Designing a minibinder for a bacterial response regulator

A tryptophan on a helix, with hydrophobic residues on one side and charged ones on the other, marks the binding site on this target, a two-component system response regulator from an Acidobacteriota bacterium. The binder is a helical protein of 73 residues. All structures and outcomes here come from computation, and none from the laboratory.

Target sequence, possibly one domain of the protein: MGVGKSPTARVIVADDEPLIRWSISEALAREGYHVEEAHNGARMLEHLEKESEHDGLVLLDLKLPDCSDLSLLKMVRKRAPQWGVVLMTAHGTPELAEEALALGALQVLNKPFDIHDIVRIVEDSLGRSST

Starting binder: SKLEEIAEYIEKLREYAPDIVAYYQFGDMEAKEKVKEGLKISKKGLKLAKKAGNKDAIATFERFNGLMEKLLQ

A model of the two together, with the target as the first chain:
């Protein structure tokens, strides 16, 4: 009985770097998660619409070909408020993190990262309620 | 069976995700050697998939090979 595995839970990985996207997706799939890949914001929103009836988590890169601000975070929070969002960024500042958290991000993850940290974050976000 | 053997190769590739990220993001030279090892395994899996005519497996191994070859350039 693996912690963090829900048959209805979904993960969307939105990142335009193919190696990062592949690595996160396969590491999570190895742990039993259902994962959708998106190379841009438009594809991420398409997956979100199809999966919106599930509980889920978006791993959202701040810099995508079609968006490099917090607009996509706002859209996910508006369209699927039961979905969590973890923002990923190479250029995180305290001000950015504060704004993202105020908009409802679960946390801000700085690049570079360890793939095992991603797995742990997803498990913590989807596998348990501490409240 | 050939199908089970192909599946074992695919599962083995997933084990390389930490090394791929370590090399890509940090330039970890020990991880680079693991990436090369994964590519060799994937090429063996591709040969088996082609012999079996398994188009889905061929695509899986070819995607991995392309990514690793680009990474190792």
């Amino acid at each position: 009985m693996g912690v963090g595995k829900s048959p209805t839970a979904r993960v969307i990985v939105a990142d335009d770097e193919p190696l990062i996207r592949w690595s996160i997706s396969e590491a999570l799939a190895r742990e039993g998660y259902h994962v959708e890949e998106a190379h841009n914001g438009a594809r991420m929103l398409e997956h979100l619409e199809k999966e919106s009836e599930h509980d889920g988590l978006v791993l959202l890169d701040l810099k995508l070909p079609d968006c490099s601000d917090l607009s996509l975070l706002k859209m996910v929070r508006k369209r699927a408020p039961q979905w969590g969002v973890v923002l990923m960024t190479a250029h995180g500042t305290p001000e950015l993190a504060e704004e993202a958290l105020a908009l409802g991000a679960l946390q801000v993850l700085n690049k570079p990262f360890d793939i095992h940290d991603i797995v742990r974050i997803v498990e913590d976000s989807l596998g348990r309620s501490s409240t | 069976s050939k199908l089970e053997e192909i599946a074992e190769y695919i599962e083995k590739l997933r084990e390389y995700a930490p090394d791929i990220v370590a090399y890509y993001q940090f330039g970890d030279m020990e991880a680079k050697e693991k990436v090369k090892e994964g590519l060799k395994i994937s090429k063996k899996g591709l040969k088996l998939a082609k012999k079996a005519g398994n188009k889905d497996a061929i695509a899986t191994f070819e995607r991995f090979n392309g990514l690793m070859e680009k990474l190792l350039q």

The binder's first and third helices meet the target around its Trp22. Each design makes one substitution in the baseline, the best binder so far, and is compared with it.

1. Changing arginine 14 to aspartate, in helix 1, makes predicted binding much weaker. Arg14 forms a salt bridge with target Glu26 and lies against target Arg30, whereas the variant has no reliable modelled placement. Reversing the charge probably turns attraction to Glu26 into repulsion.

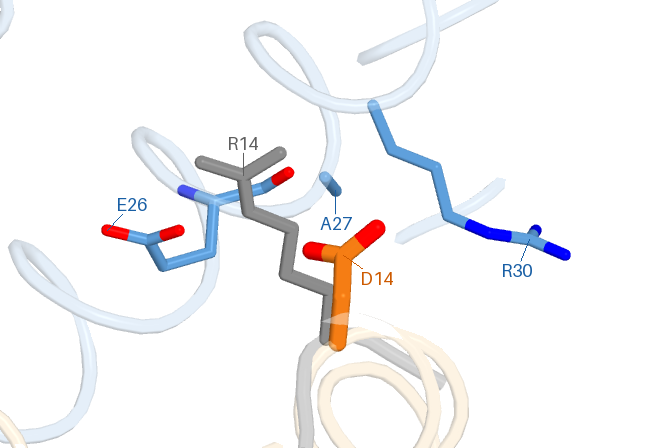
Arginine 14 to aspartate, overlaid on the baseline pose, with the old side chain gray, the new one orange, and target Glu26, Ala27 and Arg30 blue. In every panel, a dashed line is a polar contact in that particular model; the text counts only contacts that most of the models share.

2. Arginine 63 to methionine, in helix 3, is predicted to be severely damaging. Arg63 rests on target Trp22 and pairs with target Glu37, despite the target's positive Arg21 nearby. Methionine offers a long chain but no charge, so the missing salt bridge may be why this design finds no convincing position.

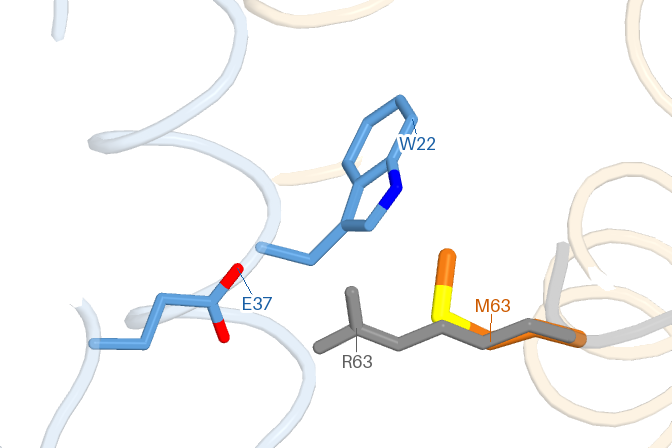
Arginine 63 to methionine, overlaid on the baseline pose, with target Trp22 and Glu37.

3. With tyrosine 24 to glutamate, in helix 1, computed binding goes down sharply. Tyr24 hydrogen-bonds to target Glu17 and packs against that residue, Leu19 and Ile20. The variant's binding mode is uncertain, but glutamate would remove the ring and bring a negative charge toward an acidic residue and two hydrophobic ones.

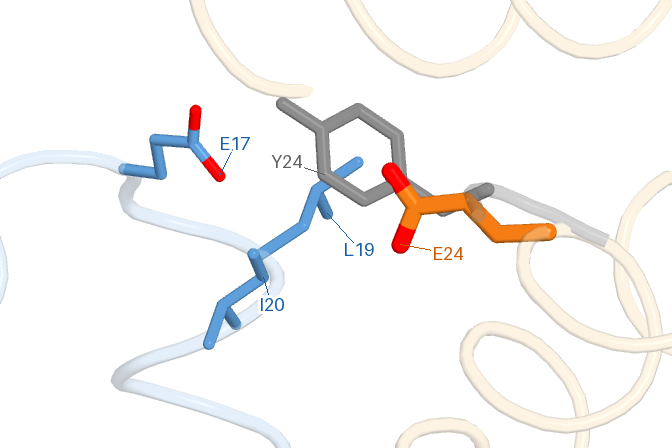
Tyrosine 24 to glutamate, beside target Glu17, Leu19 and Ile20.

4. Predicted affinity is far lower for methionine 68 to leucine, in helix 3. Met68 only grazes target Leu19, yet the leucine design cannot be placed with confidence. So slight a contact does not explain the loss; branched leucine might fit the binder's own packing less well.

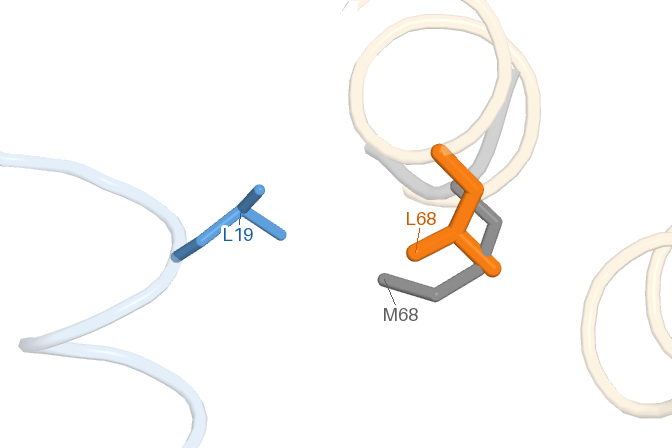
Methionine 68 to leucine, near target Leu19.

5. Tyrosine 24 to tryptophan greatly weakens predicted binding. No dependable complex emerges to replace tyrosine's contacts with target Glu17, Leu19 and Ile20. Taken with the glutamate result, this suggests that neither polarity nor an aromatic ring is enough, and that tyrosine's shape and hydroxyl suit this spot.

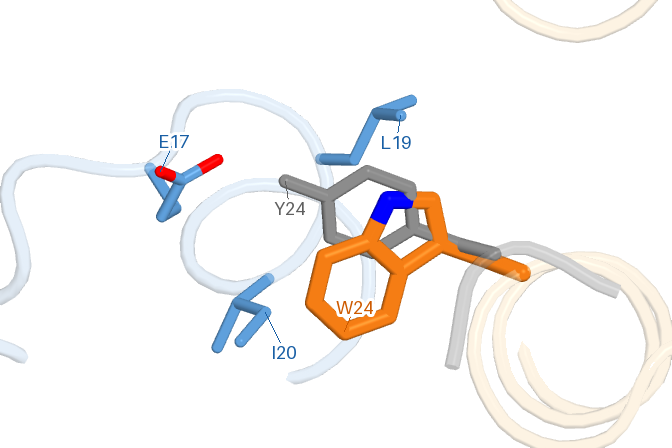
Tyrosine 24 to tryptophan, with target Glu17, Leu19 and Ile20.

6. Glutamate 15 to glutamine, in helix 1, is predicted to be tolerated, with little change. Glu15 just brushes target Arg30, while the neutral glutamine settles against it. The closer contact brings no evident benefit, and the starting binder remains the baseline.

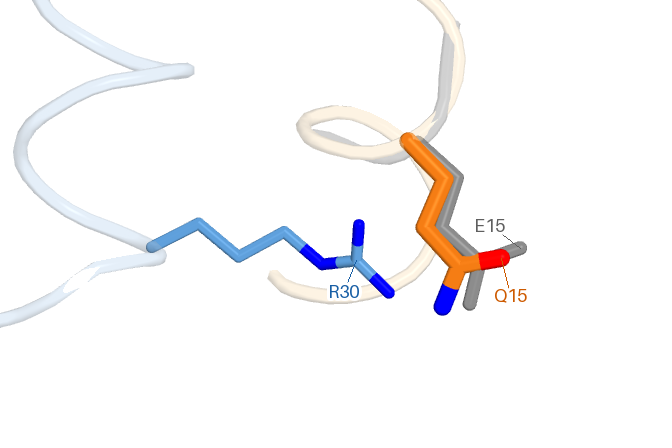
Glutamate 15 to glutamine, next to target Arg30.

7. Changing leucine 67 to tyrosine, in helix 3, sends computed binding far down. Leu67 nestles among target Pro18, Leu19 and Trp22, and with tyrosine the binder's position becomes uncertain. This hydrophobic nook probably lacks room for a longer, rigid side chain with a polar tip.

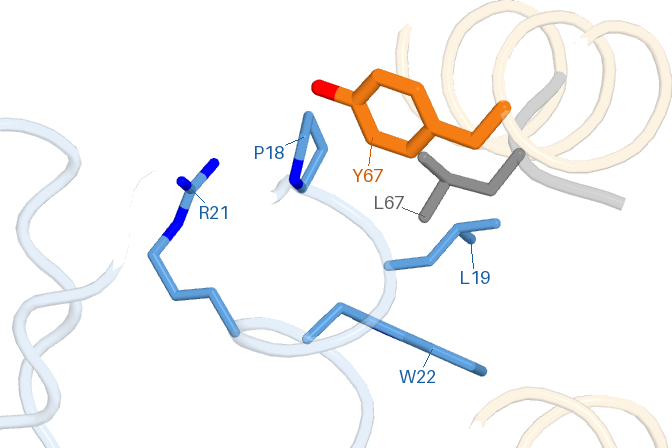
Leucine 67 to tyrosine, among target Pro18, Leu19, Arg21 and Trp22.

8. Alanine 17 to leucine, in helix 1, is predicted to be highly advantageous. Alanine touches only target Ser23, while leucine also reaches Trp22, Glu26 and Ala27. It appears to fill spare room along the target helix, burying enough surface to outweigh the loss of binder Arg14's packing against Glu26. This design becomes the baseline.

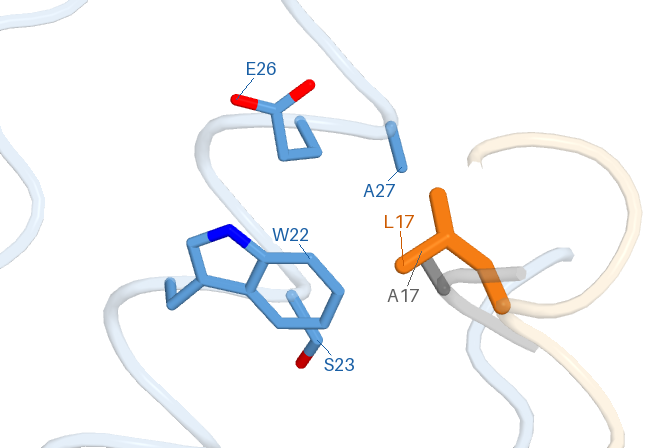
Alanine 17 to leucine, with target Trp22, Ser23, Glu26 and Ala27.

9. Predicted binding is much weaker after proline 18 to isoleucine, in helix 1. Proline contacts target His116, and isoleucine adds Ile115. Elsewhere, binder Val21 and Thr60 gain contacts, but binder Leu17 loses target Ala27, and binder Ile20 loses target Leu19 and Trp22. The bulkier residue may shift the helix, disturbing central packing for a gain at the edge.

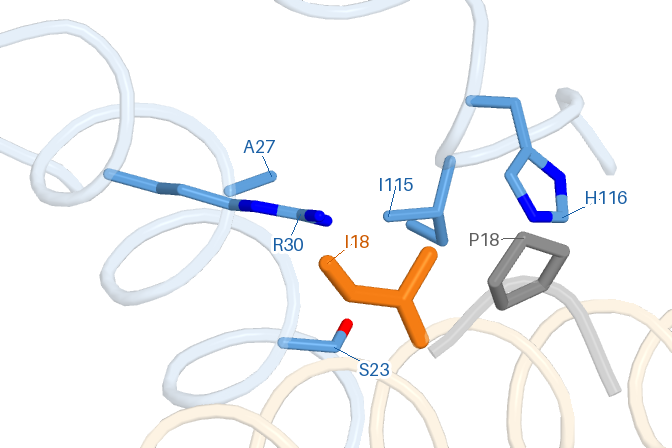
Proline 18 to isoleucine, with target Ser23, Ala27, Arg30, Ile115 and His116.

10. With phenylalanine 64 to serine, in helix 3, computed binding goes up. Both side chains touch target Trp22, and binder Arg14 gains a contact with target Ala29. The smaller residue may let the binder settle more comfortably around the tryptophan. Ser64 joins Leu17 in the baseline.

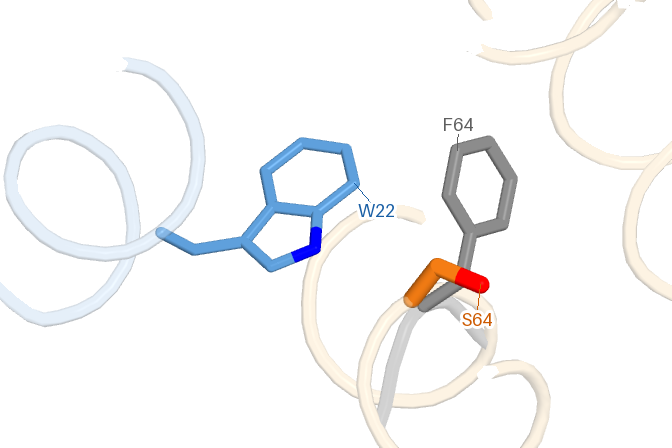
Phenylalanine 64 to serine, beside target Trp22.

11. Threonine 60 to phenylalanine, in helix 3, leaves predicted affinity about the same. Threonine has no consistent target contact, whereas phenylalanine reaches target Glu26. A nonpolar ring probably gains little against a charged side chain, and the substitution is not kept.

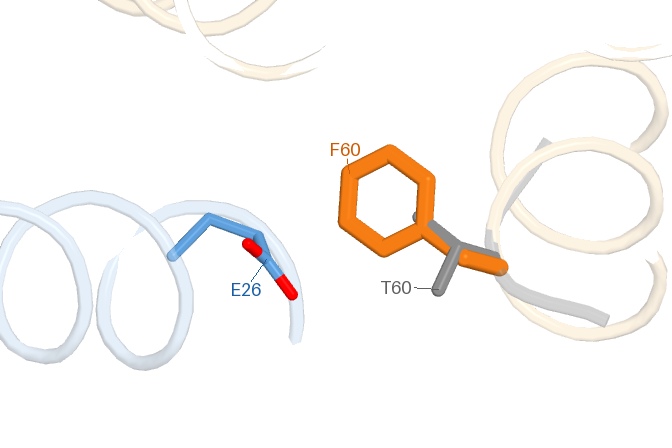
Threonine 60 to phenylalanine, near target Glu26.

12. Computed binding holds level with alanine 22 to leucine, in helix 1. Neither residue keeps a contact with the target, so the added hydrophobic bulk presumably has no target surface to cover, unlike that at binder position 17. The baseline is unchanged.

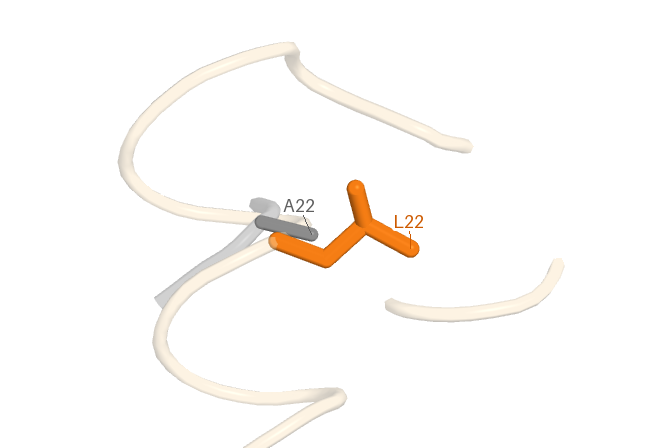
Alanine 22 to leucine on the binder, with no target residue close enough to draw.

13. Glutamate 11 to aspartate, in helix 1, is predicted to be tolerated, with no real change. Glu11 makes a salt bridge to target Arg30, which the shorter aspartate does not maintain. That pair seems to contribute little, as is common where water competes for charges. The baseline keeps glutamate.

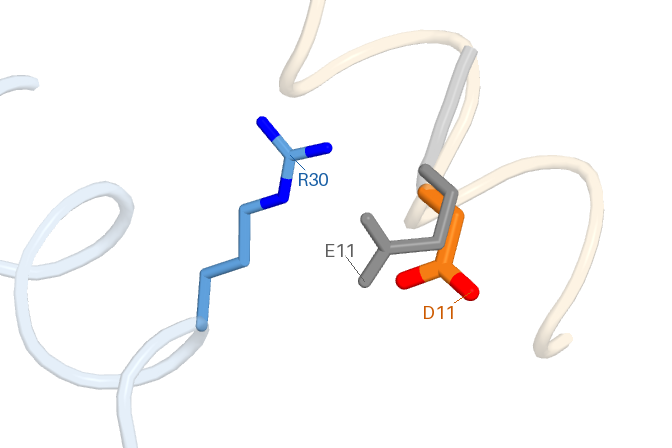
Glutamate 11 to aspartate, with target Arg30.

14. Glutamine 25 to valine, in helix 1, gives far lower predicted affinity. Gln25 lies against target Pro112 and hydrogen-bonds to the backbone of target Phe113; the valine design has no trustworthy placement. Short, nonpolar valine cannot supply that bond, which likely helps fix the binder against this loop.

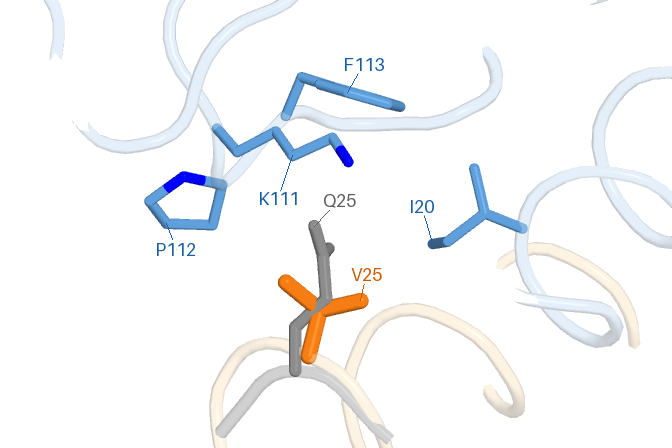
Glutamine 25 to valine, with target Ile20, Lys111, Pro112 and Phe113.

15. For arginine 63 to valine, predicted binding is much weaker. The salt bridge to target Glu37 disappears, and packing against target Trp22 dwindles to a light touch. Both valine and methionine remove the like charge near target Arg21 yet fare badly, suggesting that the Glu37 pairing outweighs that repulsion.

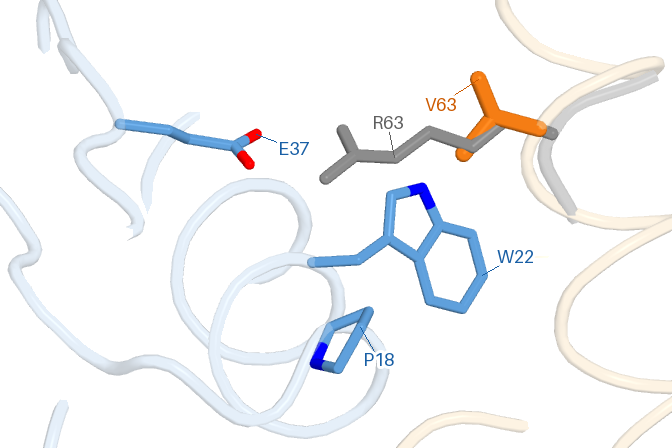
Arginine 63 to valine, with target Pro18, Trp22 and Glu37.

16. Proline 18 to glycine leaves computed binding essentially unchanged. In this baseline proline contacts target Ile115 and His116, while glycine only skims Ile115. Those contacts look dispensable, so the earlier isoleucine result more likely reflects excess bulk than a need for proline. Glycine is not carried forward.

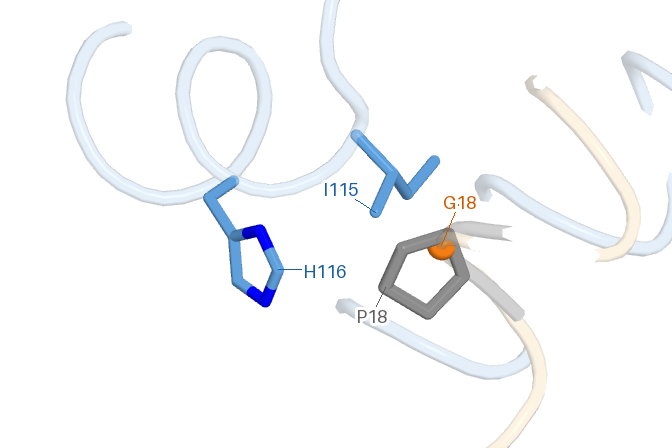
Proline 18 to glycine, near target Ile115 and His116.

17. Predicted affinity is lower with arginine 14 to valine. Valine still touches target Arg30 but gives up the Glu26 salt bridge and the Ala29 contact. The loss is milder than with aspartate, though on a different baseline, which fits the idea that removing an attraction costs less than reversing it.

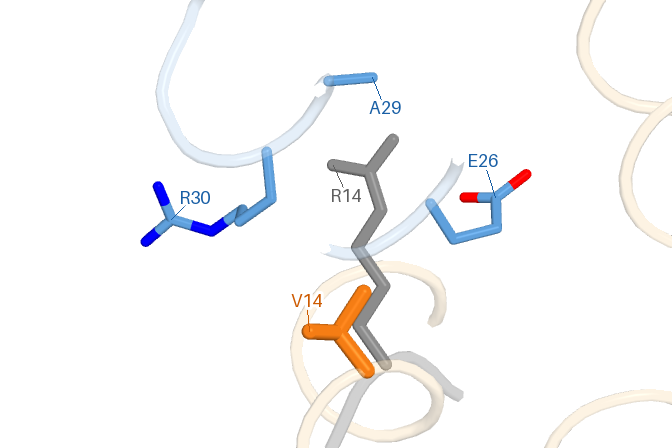
Arginine 14 to valine, with target Glu26, Ala29 and Arg30.

18. Glutamate 11 to arginine is predicted to be tolerated, performing much like the baseline. The salt bridge to target Arg30 goes, arginine finds no lasting partner, and binder Val21 gains a contact with target Ile115. As with aspartate, the bridge appears optional. The substitution is not adopted.

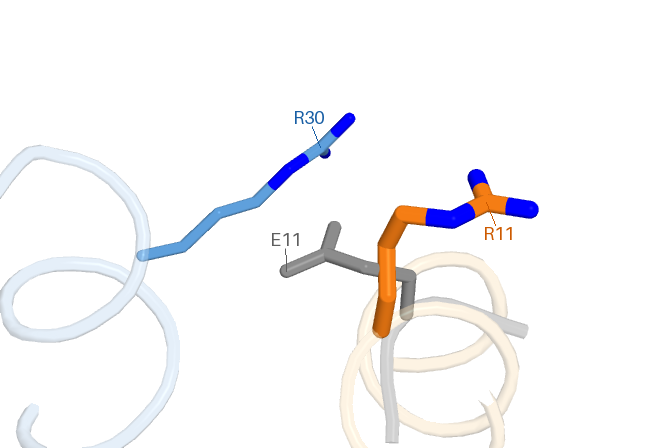
Glutamate 11 to arginine, near target Arg30.

The best design combines alanine 17 to leucine with phenylalanine 64 to serine. Its predicted binding is much stronger than the starting binder's, and its interface is modelled with confidence.

Final binder: SKLEEIAEYIEKLREYLPDIVAYYQFGDMEAKEKVKEGLKISKKGLKLAKKAGNKDAIATFERSNGLMEKLLQ

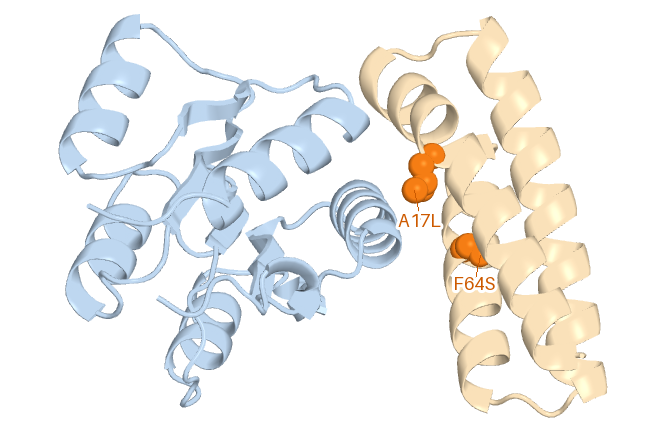
The whole final complex, with the target pale blue, the binder pale orange, and the substituted Leu17 and Ser64 side chains as orange spheres.

The predictions favor closely fitted packing around target Leu19 and Trp22. On the binder, that means leucine at 17 to cover the target helix, leucine at 67 in the hydrophobic nook, and serine over phenylalanine at 64. Binder Ile20 and Leu71 also pack here but are untested, and methionine is preferred to leucine at 68 for unclear reasons.

They also favor four polar anchors on the binder: Arg14 for target Glu26, Arg63 for Glu37, Tyr24 for Glu17, and Gln25 for the backbone of Phe113. Binder positions 11, 15, 22 and 60 accept the substitutions tried without benefit. For higher predicted affinity, avoid removing either arginine's positive charge, disturbing the two hydrogen bonds, or adding bulk at binder positions 18, 24 and 67.